# Side-chain preferences at a designed nanobody interface

The target is an N-acetyltransferase domain-containing protein from Microbulbifer thermotolerans.

Target sequence: MQVFTYGAGMIRPAVPSDFQRLQALWLRTLVDAHPSIPQQVWQGKLSNFGHCLQTADLCLVYTANGKQTAEGFALITGTDQLEYLCVSPAFTKRGAGSELMRCAKRGRPQLLMTVLEENLNGRYFLQQQDFKETGRQPCAVSGQAEILMRYRPKLKAA

Starting nanobody, numbered sequentially along the chain: QVQLVESGGGLVQAGGSLRLSCGASGTGTELMALGWYRQASGKQRELVASIAGATMWGYADSVKGRFTISRDNAKNTVYLQMNSLKPEDTAVYYCKAVIPQLKYTPSYWGQGTQVTVSS

Co-folded model of the target and the binder:
């Protein structure tokens, strides 16, 4: 048993049979993270999320050991845009977010993600994952700022 | 088992001041990211002030220059100083804190404290 797999989870690529579950995770977690944005706004964006799933460069799924049900995912578009990282509340205690992020970082010279100012958990998580703020811009959906964050791997000593 | 408790709300006339406090109990763990949110009747809950780490501060435009968020790590407490209060500031004020655990980083809401600003 590996220590970094505490909580007995696995990471795999998403398949089409996951997509309905991923939409549910996406909706639940985004609603919870964004108290200023009504659930109906997110529900109105489900078709856009579905398009992101179909055109993703990579979509990784976290499952409990021996299970097929997705309990978290990370979705990357455009080679370096981390569009979403969502984890079921029941599995946040198991390190699923950090495992998804570790896999998302693999082999990439950078990752870019935006996080809304009100999403304290997301802001703290990205800081702990070595993302740095590179700028802010107005959010079209709400009056709060979008925070632009960038991860770059640390240079190794020669 | 972590509990956040807000205090310091009440009734105040326009132009007055209040200081809200948010304390954490149950773990003794440092509050790593904190925000004050407010919810007026019939409205969505909105962020008014936040601290994320040492350098990521933020205020809603509607409160800039009037509200100040601060923290006292020794008391494990976060404050919201609210000056020049307006009737539009009337709301239930909630604190939200990110409190790291060994393998994960949960967040918690307080129960809220009512602020009422009379004209």
């Amino acid at each position: 048993m590996q220590v970094f797999t505490y909580g007995a989870g696995m990471i795999r690529p998403a398949v089409p049979s996951d997509f309905q579950r991923l939409q549910a995770l996406w909706l639940r977690t985004l609603v919870d993270a964004h108290p200023s944005i009504p659930q109906q706004v997110w529900q109105g964006k489900l078709s856009n999320f579905g398009h992101c799933l179909q055109t993703a460069d990579l979509c990784l799924v976290y499952t409990a050991n021996g299970k097929q049900t997705a309990e978290g995912f990370a979705l990357i578009t455009g080679t370096d845009q981390l569009e979403y990282l969502c984890v079921s509340p029941a599995f946040t205690k198991r390190g699923a977010g950090s495992e998804l992020m570790r896999c998302a970082k693999r082999g990439r010279p950078q990752l870019l993600m935006t996080v809304l100012e009100e999403n304290l958990n997301g802001r703290y998580f990205l800081q702990q994952q070595d993302f740095k703020e590179t700028g802010r811009q107005p959010c079209a959906v709400s009056g709060q700022a979008e925070i632009l964050m960038r991860y770059r791997p640390k240079l190794k000593a020669a | 088992q972590v509990q956040l408790v807000e205090s310091g709300g009440g009734l105040v006339q326009a132009g007055g001041s209040l200081r809200l406090s948010c304390g954490a109990s149950g773990t003794g763990t440092e509050l790593m990211a904190l925000g004050w949110y407010r919810q007026a009747s019939g409205k969505q809950r909105e962020l008014v002030a936040s601290i994320a780490g040492a350098t990521m501060w933020g205020y809603a435009d509607s409160v800039k220059g009037r509200f100040t968020i601060s923290r006292d790590n020794a008391k494990n407490t976060v404050y919201l100083q609210m000056n020049s209060l307006k009737p539009e500031d009337t709301a239930v004020y909630y604190c939200k804190a990110v409190i790291p655990q060994l393998k994960y980083t949960p967040s918690y809401w307080g129960q809220g404290t009512q602020v009422t600003v009379s004209s």

All structures and effects on binding described here are a prediction model's plausible estimates, not measurements.

## The CDRs and the target helix around Y124

The first trial combines M32L, W57F and Y104F. In the starting binder, M32 rests on target Y124, W57 grazes target R136, and Y104 lies against target T92 and K93. Binding under these mutations is predicted to be impaired, so the starting design remains the baseline. L32 still meets target Y124 and F57 gains a backbone hydrogen bond to target R136, but F104 keeps only target K93. Losing target T92 may contribute, although the mutations cannot be judged separately.

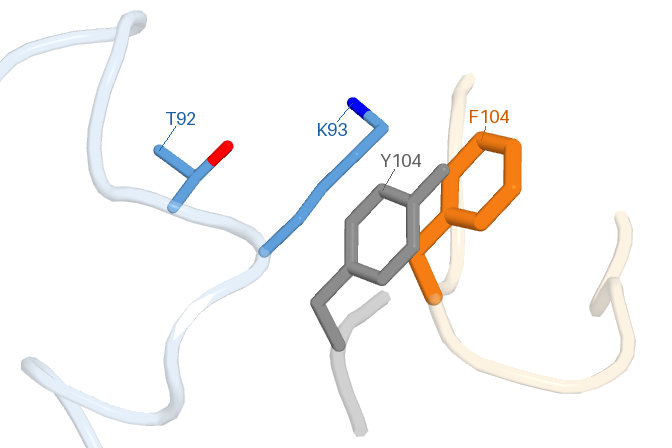
Y104F beside target T92 and K93, with the old side chain in gray, the new one in orange and target residues in blue. Throughout, dashed lines are the polar contacts of just the one model drawn; the text follows the consensus of the predictions, so the two can differ.

The second trial makes S50D, A52G, T105Y and P106R. Binder S50 hydrogen-bonds to target R123, against which A52 also sits. Binder T105 touches target Y124 and forms a backbone hydrogen bond to target N121, which P106 only brushes. In this model, the mutations appear to leave the binder far worse at binding, and they are discarded. The variant cannot be placed reliably on the target, so no contacts explain the loss.

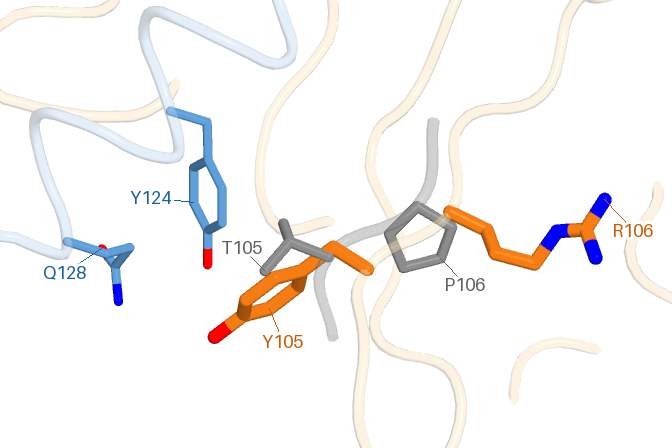
T105Y and P106R, with target Y124 and Q128.

The third trial, A33V, enlarges a CDR1 residue that just reaches target L120 and Y124. Once it is made, the binder is expected to grip the target about as tightly as the baseline does, and alanine stays. Valine settles against both residues, but binder M56 loses its backbone hydrogen bond to target R123 and its contacts with target Q127 and I147. The gain and losses plausibly cancel.

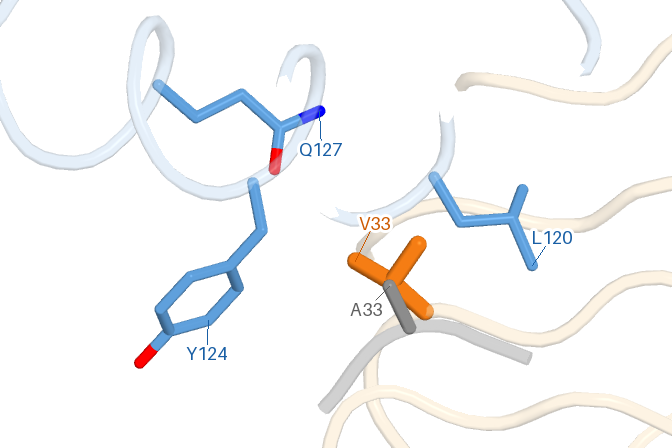
A33V, with target L120, Y124 and Q127.

The fourth trial pairs A33F, at that same position, with V98Y, which replaces a valine nestled against target L120, N121 and Y124. For this binder, the predicted association is strongly disfavored relative to the baseline, and neither mutation is kept. No dependable binding geometry emerges. Two aromatic rings aimed at the same stretch of helix may be more than the space can hold.

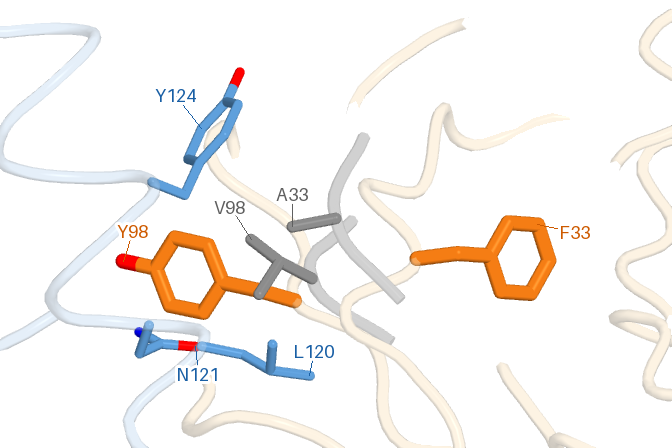
V98Y and A33F, superimposed on the baseline complex, with target L120, N121 and Y124.

## CDR3 and the target loop around K93

The fifth trial introduces Y104D and P106E. Binder Y104 covers target T92 and K93, while P106 has only marginal contact with target N121. Predicted binding under this pair is improved, and the variant becomes the baseline. D104 stays against target T92, and E106 lies along target K93 and forms a salt bridge with it, although binder T105 loses its backbone bond to target N121. Charge pairing with the lysine is a likely source of the gain, but neither mutation is tested alone.

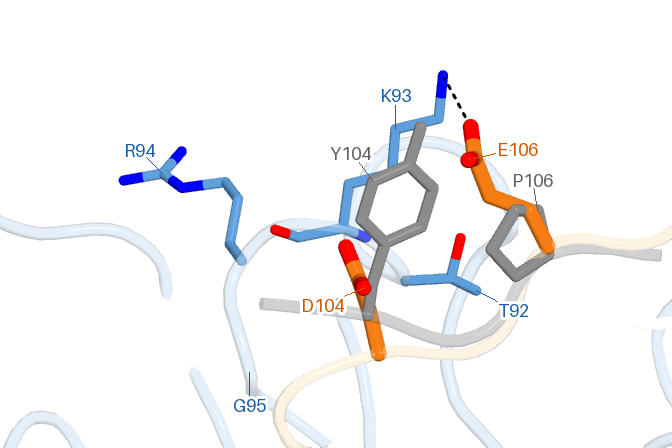
Y104D and P106E, with target T92, K93, R94 and G95.

The sixth trial, K103F, replaces a lysine that skims target G95 and S98. In this model, the mutation appears to leave the binder worse at binding, and it is dropped. The phenylalanine nevertheless contacts target Y6 and G95 and makes a backbone hydrogen bond to target S98. These additions do not explain the result; perhaps accommodating the ring strains CDR3.

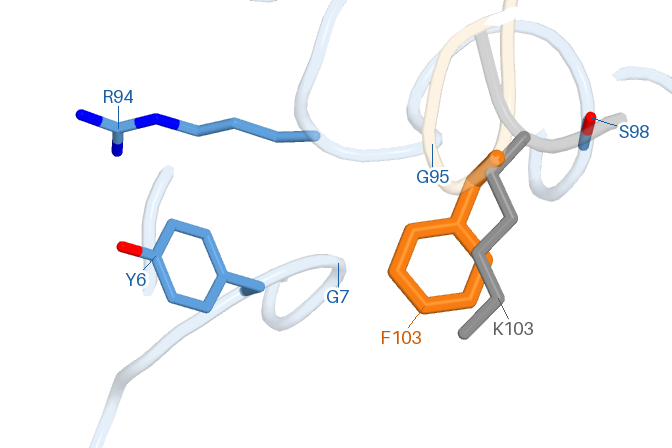
K103F, with target Y6, G7, R94, G95 and S98.

The seventh trial combines K103Y with W57I. The lysine again starts at the fringe of target G95 and S98, and the tryptophan at the fringe of target R136. Once both are replaced, the binder is expected to grip more loosely than the baseline, which stands. Y103 rests on target S98 and forms a backbone hydrogen bond with it, I57 has no consistent partner, and binder K96 comes away from target L120. A ring at 103 may again be unfavorable, though W57I could share the cost.

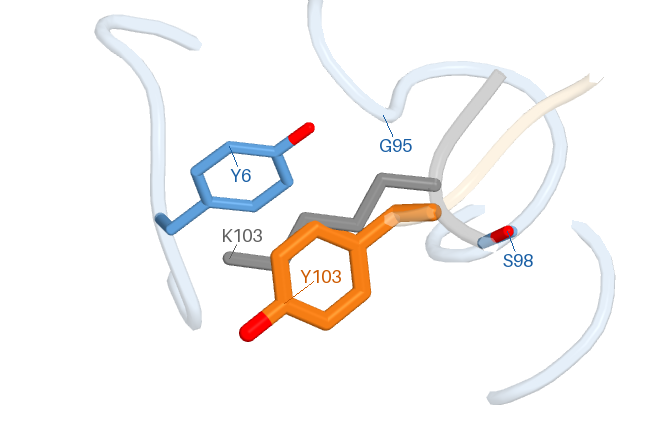
K103Y, with target Y6, G95 and S98.

The eighth trial makes V98A, P100E and S107R. Binder V98 sits against the target helix at L120, P100 now only grazes target Y124, and S107 hydrogen-bonds to target N121. For this variant, the computed association is strongly disfavored relative to the baseline, and it is set aside. The model finds no convincing complex. Lost hydrophobic contact and new charges beside the helix are both possible causes.

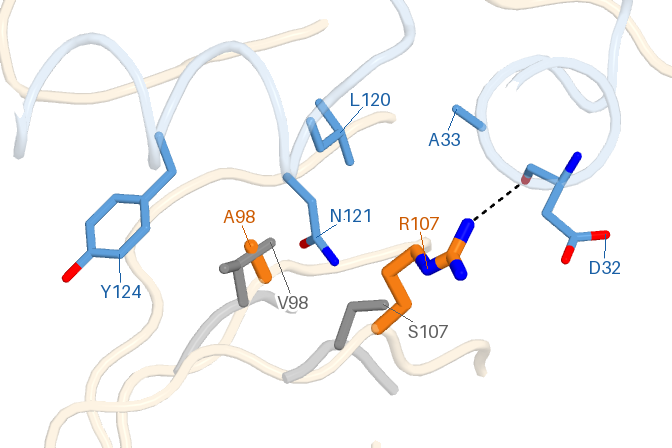
V98A and S107R, with target D32, A33, L120, N121 and Y124.

The ninth trial brings together S50H, L102Y, D104N and S107W. Binder S50 and S107 hydrogen-bond to target R123 and N121 respectively, D104 touches target T92, and L102 has no stable contact. Binding under this set is predicted to be severely impaired, leaving the baseline unchanged.

Both serine hydrogen bonds give way to packing, H50 against target L120 and W107 against target L120, N121 and Y124. N104 bonds to the backbone of target T92, and Y102 brushes target K93. Meanwhile, binder K96 and V98 lose target L120, and binder E106 loses its salt bridge. The larger side chains seem to displace interactions worth more than those they add.

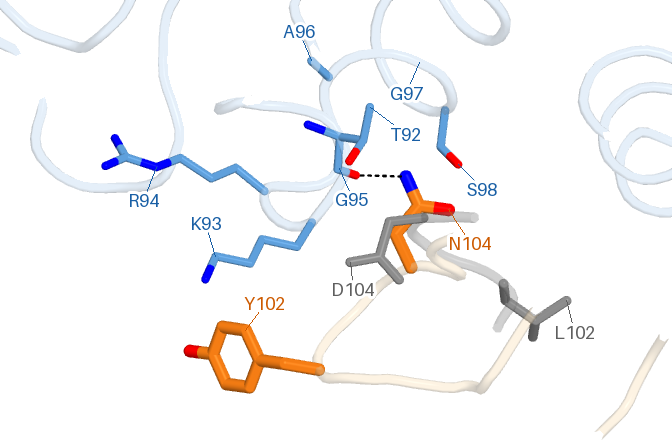
D104N and L102Y, with target residues T92 through S98.

The tenth trial pairs the reversion D104Y with S107Q, changing the residues that touch target T92 and hydrogen-bond to target N121. In this model, the pair appears to leave the binder worse at binding, and it is not retained. Y104 leans on target K93, where binder E106 no longer packs, and Q107 touches target N121 without the hydrogen bond. The framework gains hydrogen bonds to target E118 and P35 but loses one to target S36. Tyrosine may compete with the glutamate for the lysine, and glutamine may be too long to replace serine.

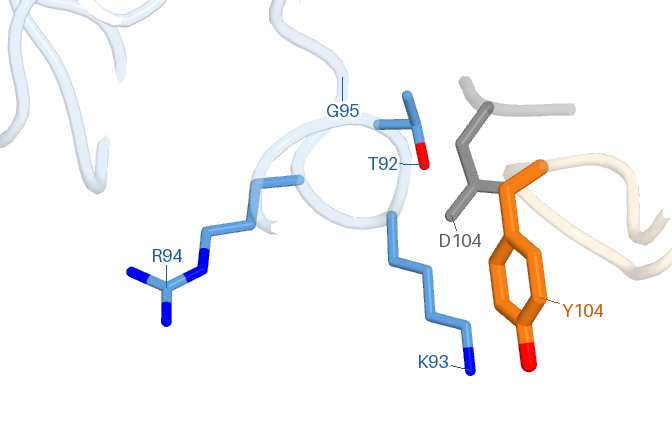
D104Y, with target T92, K93, R94 and G95.

## CDR2 and the middle of CDR3

The eleventh trial makes G58T, P100G and L102G. Binder G58 and P100 lightly touch target E117 and Y124 respectively, and L102 has no lasting partner. Once these mutations are made, the binder is expected to grip more tightly than the baseline, which it replaces. T58 now rests against target E117 and binder M56 reaches target M149, while binder D104 leaves target T92. The glycines add no contacts. The benefit could come from the threonine's packing, from a more adaptable CDR3, or from both.

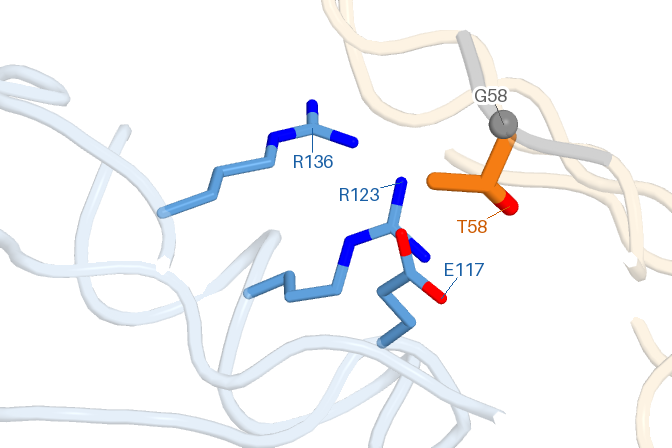
G58T, with target E117, R123 and R136.

The twelfth trial, K103G, removes a side chain that by now only skims target S98. For the binder carrying it, the predicted association is favored over the baseline, and the mutation is carried forward. G103 makes only glancing contact with target S98, F125 and Q129, which hardly accounts for the gain. Taken with the aromatic variants, this suggests that backbone freedom or lack of bulk matters more here than added contact.

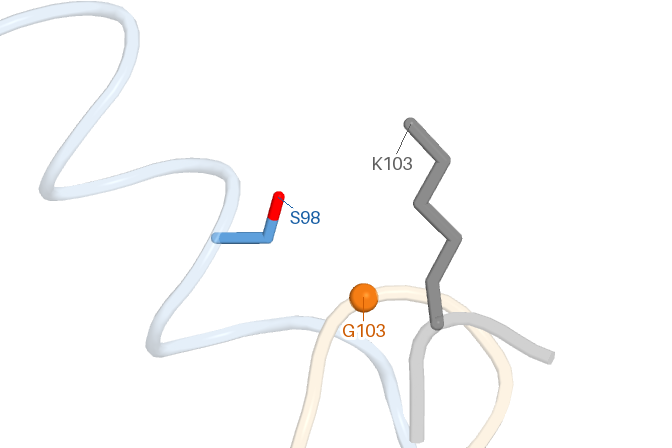
K103G, with target S98.

The thirteenth trial combines L34T, S50Q, A52F and T105F. Binder L34 grazes target L120, S50 hydrogen-bonds to target R123, and T105 lies on target Y124. Binder A52 touches target R123 and has a backbone hydrogen bond to target Q127. Modelled binding under these mutations is improved, and all four enter the baseline.

Q50 keeps the bond to target R123, adds one to the backbone of target E117, and contacts target L120. F52 spreads over target L120, R123 and Y124, while F105 meets target Y124 and F125. T34 remains peripheral, and binder M56 releases target R123 and I147. Fuller coverage of the helix's nonpolar surface probably outweighs that loss, though no single mutation can be credited.

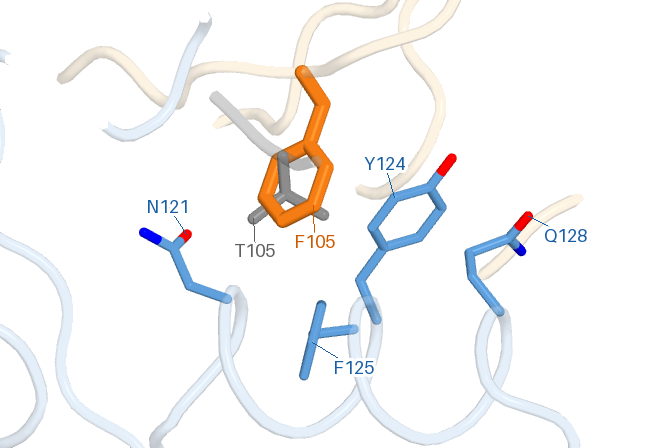
T105F, with target N121, Y124, F125 and Q128.

## Binder positions facing target L120

The fourteenth trial, G35E, places an acid where glycine just reaches target L120. In this model, the mutation appears to leave the binder far worse at binding, and glycine stays. The nanobody docks differently, with E35 against target P16. The original arrangement probably has no room for a long, charged side chain beside the leucine.

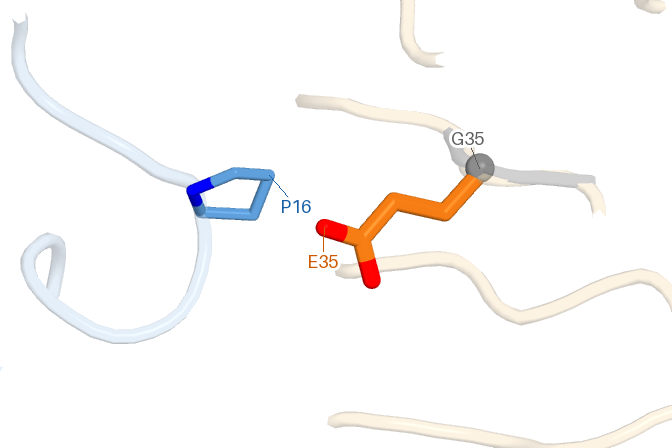
G35E, with the two binders superimposed and target P16 drawn.

The fifteenth trial makes M32T, G35Y, K96Y and F105N. Binder M32 contacts target Y124, F105 contacts target Y124 and F125, and K96 lies against target L120, which G35 brushes. Once these mutations are made, the binder is expected to grip far more loosely than the baseline, and none is adopted. Its placement is too uncertain to interpret. Crowding around target L120 and reduced nonpolar cover for target Y124 are both plausible causes.

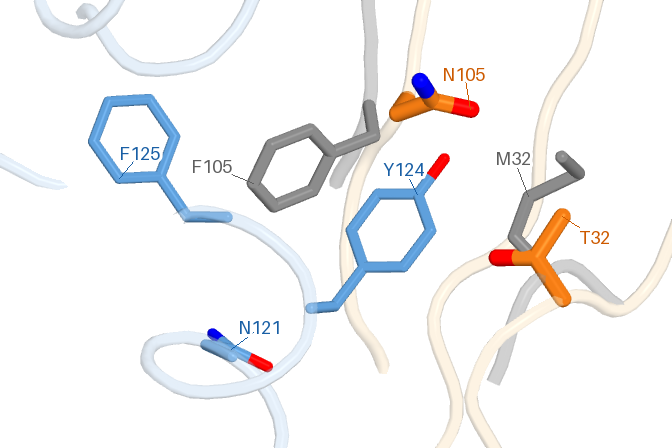
F105N and M32T, superimposed on the baseline complex, with target N121, Y124 and F125.

The sixteenth trial, K96I, changes only the lysine lying against target L120. For this binder, the computed association is strongly disfavored relative to the baseline, so lysine is retained. I96 scarcely reaches the leucine, and binder A33 loses target Y124. Binder Y37 trades its hydrogen bond to the backbone of target E118 for one to the side chain, Q44 gains a bond to the backbone of target P35, and R45 loses its backbone pairing with target S36. Lysine's long, flexible chain apparently provides a fit that a shorter, branched residue cannot.

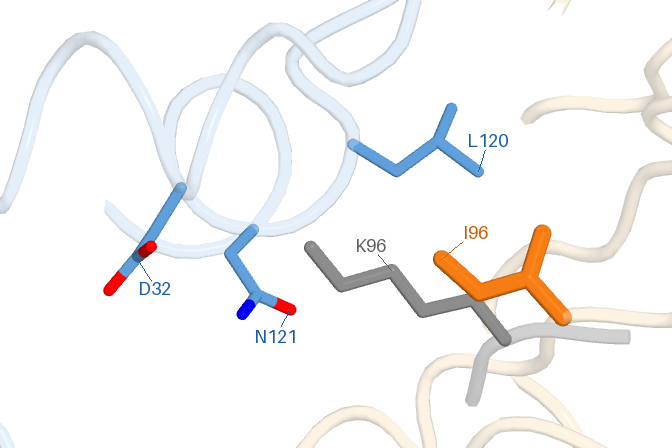
K96I, with target D32, L120 and N121.

## The interface as a whole

The best design comes from the thirteenth trial and carries L34T, S50Q, A52F, G58T, P100G, L102G, K103G, Y104D, T105F and P106E. It is predicted to bind far better than the starting nanobody, and its interface is modelled with confidence.

Its sequence is: QVQLVESGGGLVQAGGSLRLSCGASGTGTELMATGWYRQASGKQRELVAQIFGATMWTYADSVKGRFTISRDNAKNTVYLQMNSLKPEDTAVYYCKAVIGQGGDFESYWGQGTQVTVSS

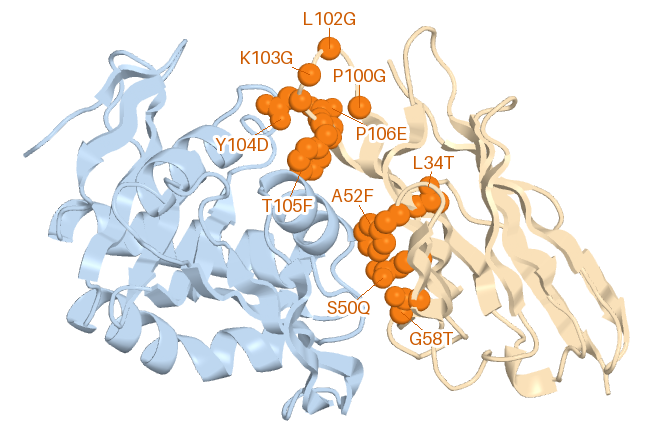
The whole final complex, with the target in pale blue, the binder in pale orange and side chains that differ from the start as orange spheres.

The predictions favor a binder that covers L120, Y124 and F125 on the target helix with well-fitted nonpolar groups. Binder M32, A33, V98 and the long chain of K96 supply these, together with phenylalanines at 52 and 105. Polar partners line the edges: binder Q50 and T58 engage target E117 and R123, and the small S107 hydrogen-bonds to target N121. The unmutated framework residues Y37, Q44, R45, L47 and W109 hold the target loops around P35 and E118.

Near target K93, the predictions favor an acidic CDR3 with D104 and E106, preceded by glycines at 100, 102 and 103. Among the retained mutations, only K103G is tested alone, so the others are supported as combinations.

The predictions disfavor glutamate at binder position 35, isoleucine at 96 and an aromatic ring at 103. Less directly, combined mutations argue against tyrosine at 35 or 96, resizing V98 and enlarging S107. Extra contacts alone are a poor guide, especially when they come at the expense of existing packing around target L120.